A phenylalanine on a loop, next to a histidine and a glycine, is the landmark of this site on a Roadblock/LC7 domain-containing protein from a Candidatus Lokiarchaeota archaeon. A helical minibinder of 69 residues addresses the site with its second and third helices. All structures and outcomes here are computed rather than measured, with each swap judged by how a model rates the predicted interface.

Target sequence: MKKIISQIEAARFLNKVTENFPNFLAGIITDKHGFPIASKIPKNFPYKENLLALEAVARKRSFIKQSNYIKVKRFLNDGKTVRMLLLLRKPNKYVYAYKKLNKILASNYNHF

Starting binder: DRIREFLETLSRERLERLFDILQEVLTILNRLHRRAQARGDEEGMERVARINKMVFRIVDMIDEVLDSM

A model of the two together, with the target as the first chain:
């Protein structure tokens, strides 16, 4: 039986990562098919969960067309079956936040 | 090709409406996938994933047509 990916664990991970980004707008964790596992989307954000999921798994086309957004995409495991998208507002000046993200990823890699 | 040709005949408003409807379909597919996963139905998960992929392709075509308008 394939491992069941916990929605609660994914939500906790997403919170842990995003709390380090003052320019955070929205985020999502999906499986390889784009099925949402957890998301953090403010009220009144112009894009819904499924559009973030599409963006997270998109290879060529961008569905979120805001030039003032930064899109951070990361795989959370070796099999590339769990993906994360973070949307951040430009300008990108939070170097420490990226260092923290990389540390969190290394500590939790393949947990999913 | 026939799907794209059909999409090109639609107004911007109808394309945007269809895009929104397909977002609702993706929500339903997510629920079906979760149900199949909860009961250990790997064949059901694969069927839903194939449908999900087809819906993504249609959404991609709609977005491309909208960009060309």
């Amino acid at each position: 039986m394939k491992k069941i990916i916990s929605q609660i664990e994914a939500a906790r991970f997403l919170n842990k990562v995003t709390e380090n980004f003052p320019n955070f707008l929205a985020g999502i964790i999906t499986d390889k098919h784009g099925f949402p596992i957890a998301s953090k989307i403010p009220k009144n954000f112009p894009y819904k969960e499924n559009l973030l999921a599409l963006e997270a798994v998109a290879r060529k086309r961008s569905f979120i067309k805001q030039s003032n957004y930064i899109k951070v995409k990361r795989f959370l495991n070796d099999g590339k079956t769990v993906r994360m998208l973070l949307l951040l507002r430009k300008p990108n000046k939070y170097v420490y936040a990226y260092k923290k993200l990389n540390k969190i990823l290394a500590s939790n890699y393949n947990h999913f | 090709d026939r799907i794209r040709e059909f999409l090109e005949t639609l107004s911007r408003e109808r394309l945007e409406r269809l895009f929104d409807i397909l977002q609702e379909v993706l929500t339903i597919l997510n629920r079906l996938h979760r149900r199949a996963q909860a009961r250990g139905d790997e064949e059901g998960m694969e069927r839903v994933a194939r449908i999900n992929k087809m819906v993504f392709r249609i959404v991609d075509m709609i977005d491309e047509v909208l960009d060309s308008m």

Swaps are always in the binder, and each mutant is made from and compared with the working design, the best one so far. Both chains have a His33, so watch which is meant.

Problem: Are Ala49His and Phe56Ile together likely to harm binding?

Solution: No, they are likely neutral, and the working design stands. In the third helix, His49 adds a hydrogen bond to the target's His33, which alanine only leaned on. Ile56 keeps the target's Leu54 but gives up Gly34 and Val57. A gain may be offsetting a loss.

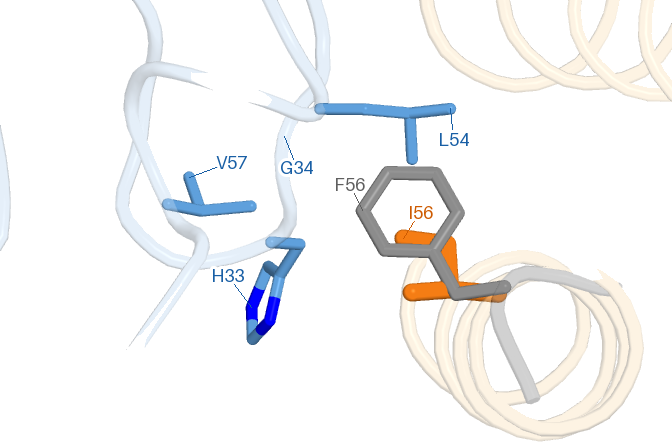
Phe56Ile, with the old side chain gray, the new one orange and the target's His33, Gly34, Leu54 and Val57 blue. In every panel, a dashed line is a polar contact in that particular model; only those that persist from model to model count as bonds in the text.

Problem: Is predicted binding better after His33Lys, or not?

Solution: It is worse. The binder's histidine, in the second helix, rests against the target's Phe35, and a flexible, charged lysine may be a poor substitute for that ring. The mutant cannot be placed reliably, so its contacts are unknown.

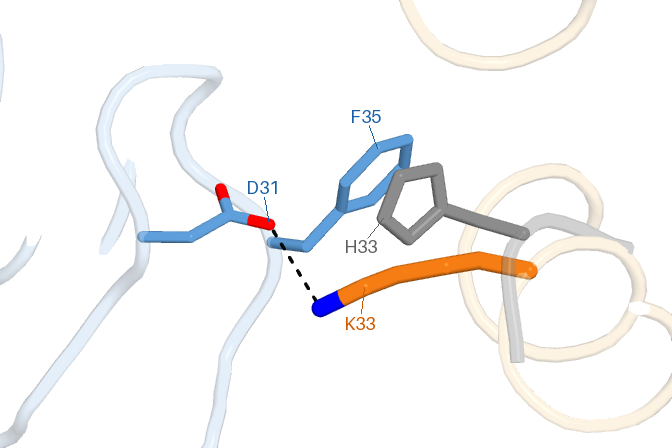
His33Lys beside the target's Asp31 and Phe35.

Problem: Where does Gln23His land relative to the working design?

Solution: Below it in predicted binding. Gln23, also in the second helix, shares a backbone hydrogen bond with the target's Asn50. A stiffer ring may fit badly here, but the modelled complex is too uncertain to tell.

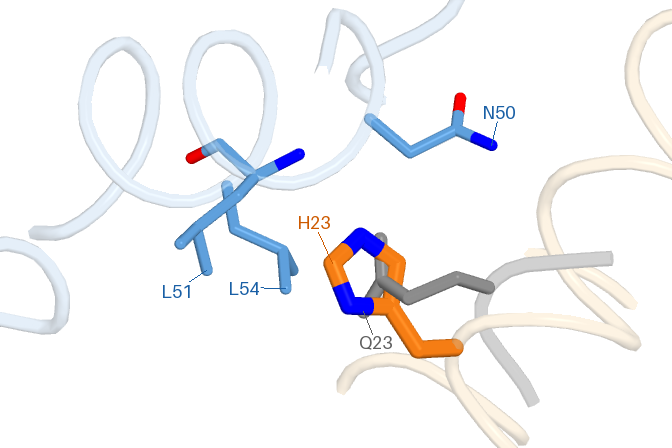
Gln23His with the target's Asn50, Leu51 and Leu54.

Problem: Should the pair Ala49Ile and Phe56Tyr be avoided?

Solution: No, it boosts predicted binding, and this mutant becomes the working design. Ile49 reaches the target's Phe35 as well as its His33. Tyr56 retains the packing against Leu54 and Val57 while hydrogen bonding to the backbone of Gly34. Both a larger nonpolar surface and a new polar anchor could help, and their shares cannot be separated.

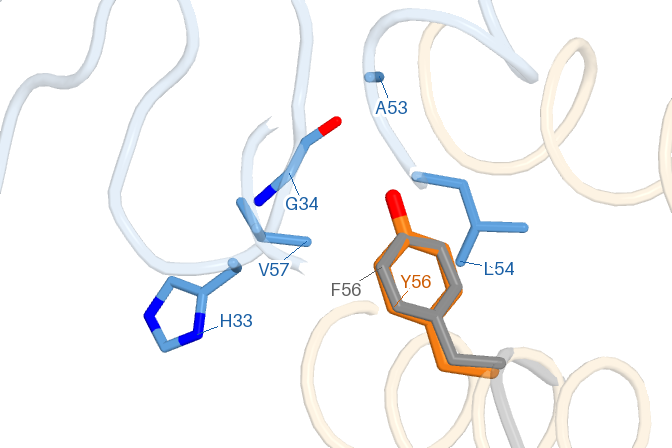
Phe56Tyr among the target's His33, Gly34, Leu54 and Val57.

Problem: Would His33Ala be considered an affinity-maturing change?

Solution: No, it erodes predicted affinity. Alanine still meets the target's Phe35, but offers far less surface than a ring. One turn away, the binder's Asn30 also loses a hydrogen bond that it makes to the target's Asn50 in the working design.

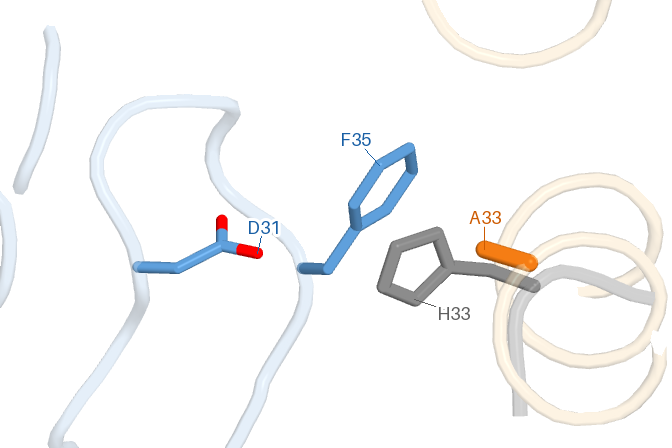
His33Ala near the target's Asp31 and Phe35.

Problem: Might Glu64Lys be expected to bind more poorly?

Solution: Yes, poorer binding is expected. Both side chains lie against the target's Arg61 from late in the third helix, but lysine brings positive charge to an already positive partner, a plausible cost. The bond from the binder's Asn30 to the target's Asn50 disappears again.

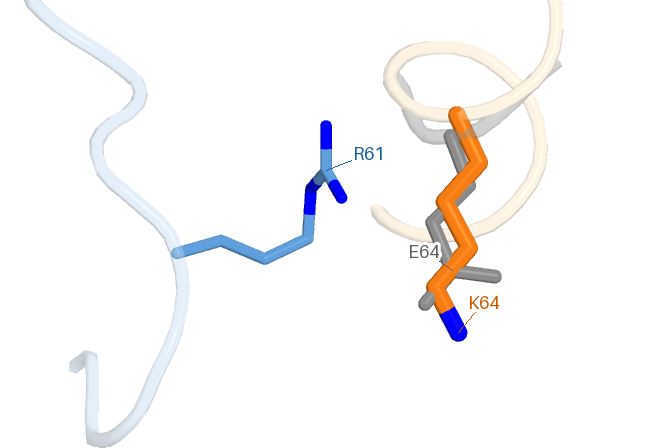
Glu64Lys next to the target's Arg61.

Problem: Is Asp60Gly likely to be harmful to binding?

Solution: No, it is likely beneficial, and it joins the working design. Asp60, in the third helix, presses against the target's Arg61, whereas glycine only grazes Arg61 and Phe63. Glycine usually destabilizes helices, and the contacts do not explain the gain, though it may relieve crowding.

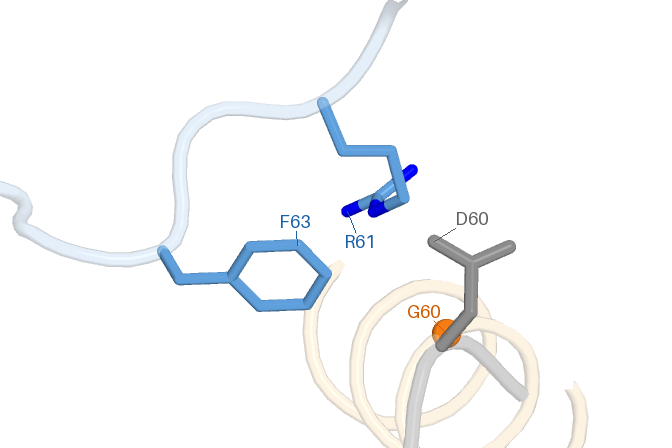
Asp60Gly facing the target's Arg61 and Phe63.

Problem: Is predicted binding better after Val59Met, or not?

Solution: Much better, and the working design takes on Met59. Like valine, it only brushes the target's Leu54 and Phe63. The differences appear elsewhere: the binder's Phe19 now packs against Phe63, and Ile49 regains a contact with Phe35 that had lapsed. The longer, pliable side chain may help the helices settle onto the target.

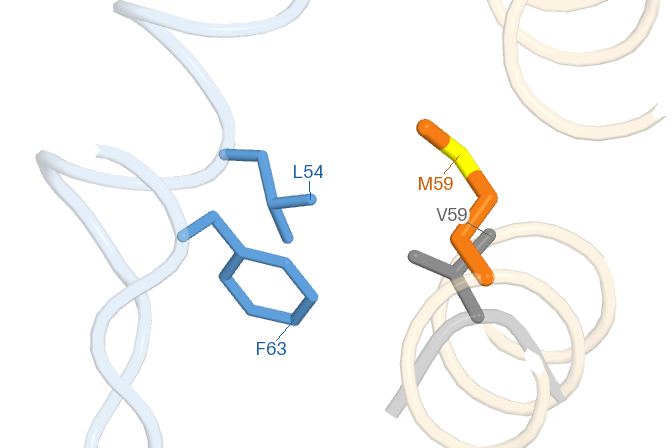
Val59Met with the target's Leu54 and Phe63.

Problem: Where does the mutant with Tyr56Gln and Asp63Pro land?

Solution: Below the working design in predicted binding. Gln56 bonds to the backbone of the target's His33 instead of Gly34, keeping Leu54 but losing Val57. Pro63, apt to bend the third helix, gives up aspartate's salt bridges to Arg61 and Lys65 and its packing against Phe63. The binder's Glu64 replaces Asp67 in pairing with Arg61, and its Leu26 reaches Leu54, apparently without making up the loss. Either swap could be responsible.

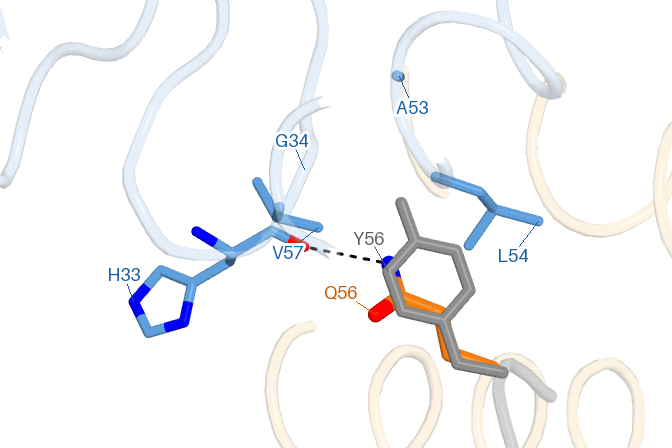
Tyr56Gln among the target's His33, Gly34, Leu54 and Val57.

Problem: Should Asn52His be avoided?

Solution: Not necessarily; it is predicted to be neutral, so Asn52 stays. From the third helix, both side chains hydrogen bond to the backbone of the target's His33 and lie against Phe35. Preserving these roles probably explains the tolerance, and histidine's added contact with Gly34 brings no evident benefit.

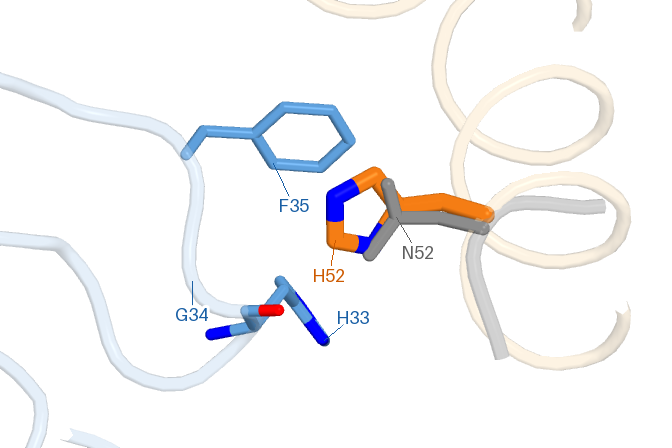
Asn52His along the target's His33, Gly34 and Phe35.

Problem: Would Val48Gly with Ile49Leu count as affinity-maturing?

Solution: No, predicted affinity falls sharply. Leu49 meets the target's His33 and Phe35 just as isoleucine does, but Gly48 all but abandons valine's contact with Phe35. Lost nonpolar cover and a looser helix make glycine the likelier cause, though neither swap is tested alone.

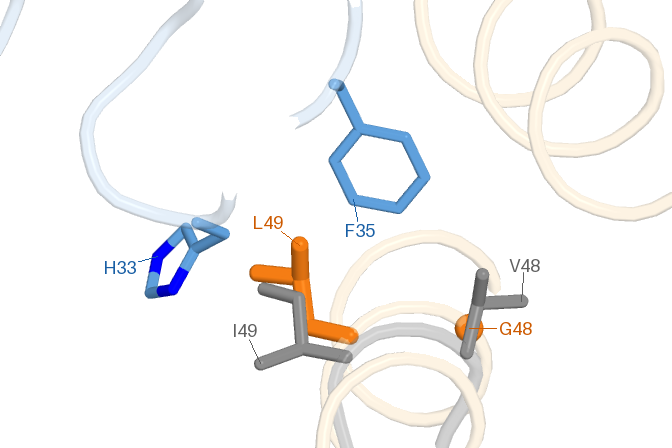
Val48Gly and Ile49Leu beside the target's His33 and Phe35.

Problem: Might a mutant with Arg34Phe and Gly60Ser be expected to bind more poorly?

Solution: Yes, it should be poorer. Arg34, in the second helix, has by now lost its initial bond to the backbone of the target's Pro36, and phenylalanine finds no lasting partner either. Ser60, like glycine, just skims Arg61 and Phe63. The contacts leave this decline unexplained.

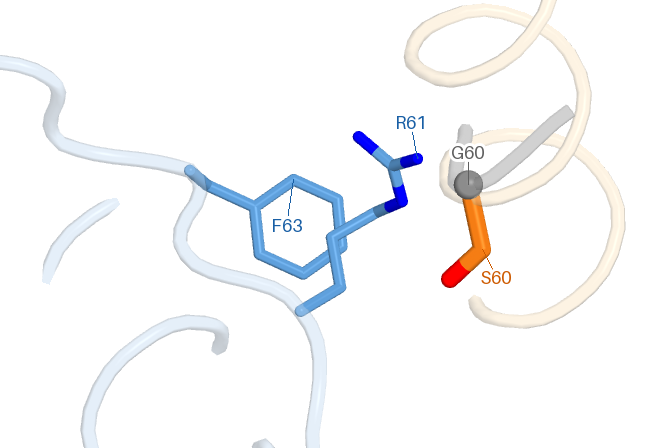
Gly60Ser facing the target's Arg61 and Phe63.

Problem: Is Arg34Tyr likely to harm binding?

Solution: No, it is likely neutral, and Arg34 remains. Where arginine has no stable contact, tyrosine packs against the target's Phe35 and hydrogen bonds to the backbone of Pro36. Extra contacts evidently need not improve a prediction.

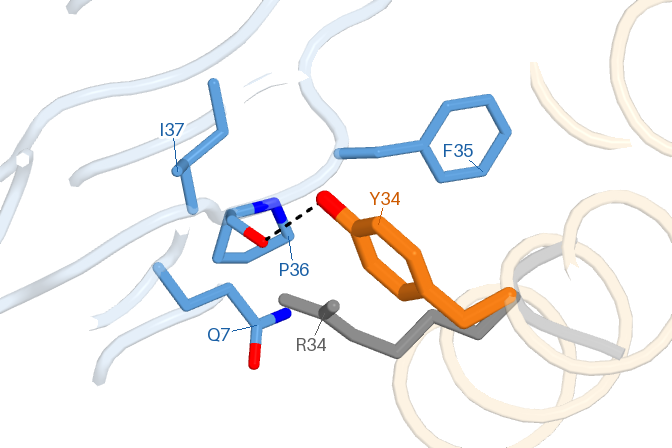
Arg34Tyr near the target's Gln7, Phe35, Pro36 and Ile37.

Problem: Is predicted binding better after Asn30Asp, or not?

Solution: It is far worse. The binder's Asn30 rests on the target's Pro36 and hydrogen bonds to Asn50. Aspartate has nearly the same shape, yet loses both contacts and sits close to the target's Glu49. Repulsion between the acids and the missing amide donor probably account for the drop.

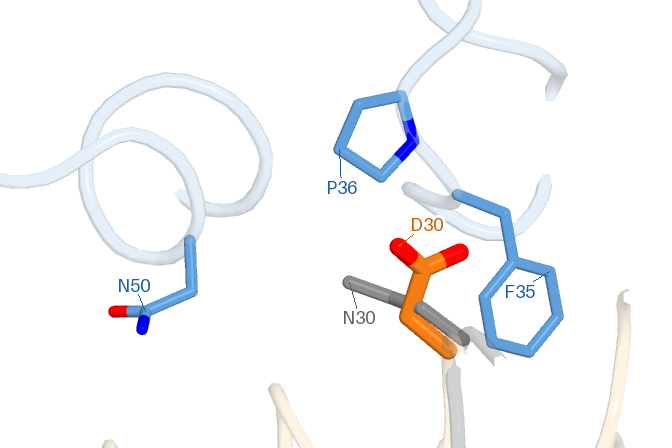
Asn30Asp with the target's Phe35, Pro36 and Asn50.

Problem: Where does Asp63Glu land relative to the working design?

Solution: Far below it in predicted binding. Glutamate keeps the target's Phe63 and the salt bridge to Lys65, but loses both packing and charge pairing with Arg61, which bridges to the binder's Glu64 instead. Since the charge is unchanged, the added length seems to spoil the geometry.

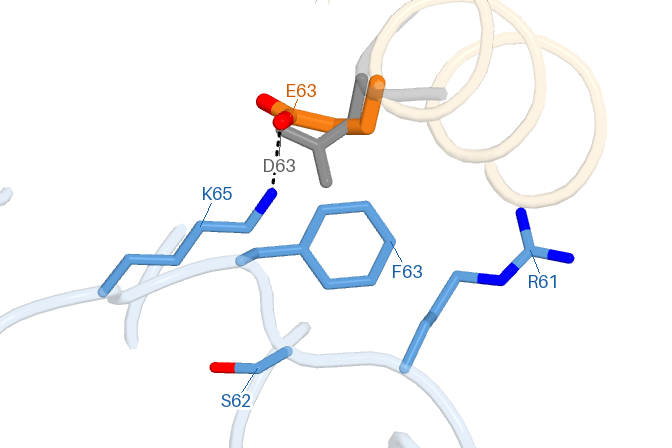
Asp63Glu among the target's Arg61, Phe63 and Lys65.

Problem: Should His33Ser with Arg34Ile be avoided?

Solution: Yes, predicted binding drops steeply. Ser33 still touches the target's Phe35, while Ile34, like arginine, has no persistent partner. Losing the histidine ring would fit the earlier results at this position, but isoleucine may contribute too.

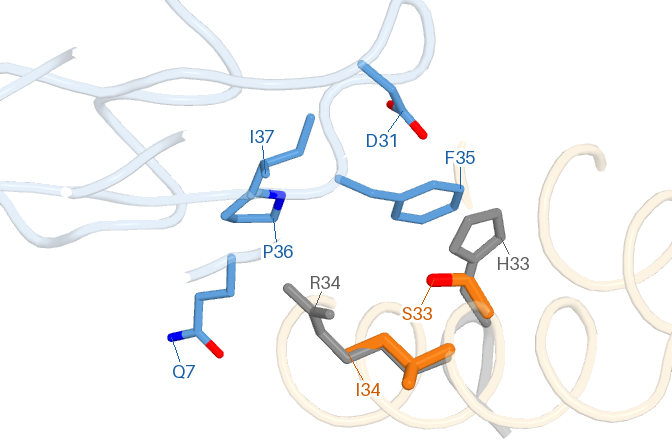
His33Ser and Arg34Ile near the target's Asp31, Phe35 and Pro36.

The best design overall carries Ala49Ile, Phe56Tyr, Val59Met and Asp60Gly. It has a confidently modelled interface and is predicted to bind far better than the starting binder.

Final binder: DRIREFLETLSRERLERLFDILQEVLTILNRLHRRAQARGDEEGMERVIRINKMVYRIMGMIDEVLDSM

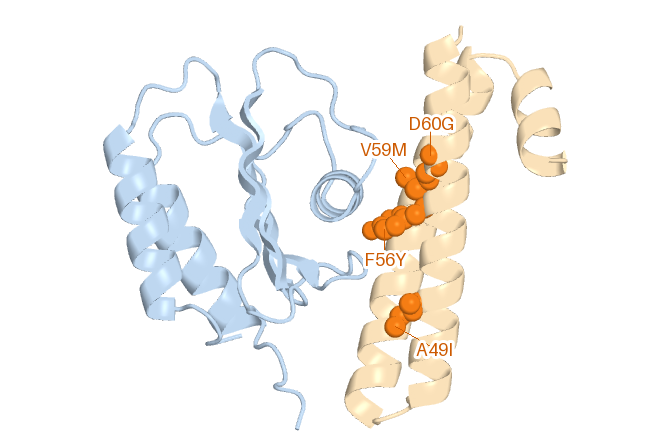
The final complex, with the target pale blue, the binder pale orange and side chains that differ from the start as orange spheres.

Around the target's Phe35, the predictions favor enclosure by the binder's His33 ring and nonpolar Val48 and Ile49. The adjoining loop backbone takes hydrogen bonds from asparagine or histidine at binder position 52 and from Tyr56, whose ring also covers the target's Leu54 and Val57. At the target's Asn50, they favor the uncharged polar set of Gln23, Thr27 and Asn30, with the binder's Leu26 alongside and its Glu24 pairing with the target's Lys48.

Toward the target's Leu51 and Phe63, the preferred arrangement has the binder's Phe19 making contact, with methionine at 59 and glycine at 60. The target's Arg61 and Lys65 are best met by the acidic Asp63, Glu64 and Asp67, with the short aspartate specifically at 63. The predictions argue against an acid at binder position 30, histidine at 23, lysine at 64 and replacing the ring at 33, and, less certainly, against glycine at 48 or proline at 63.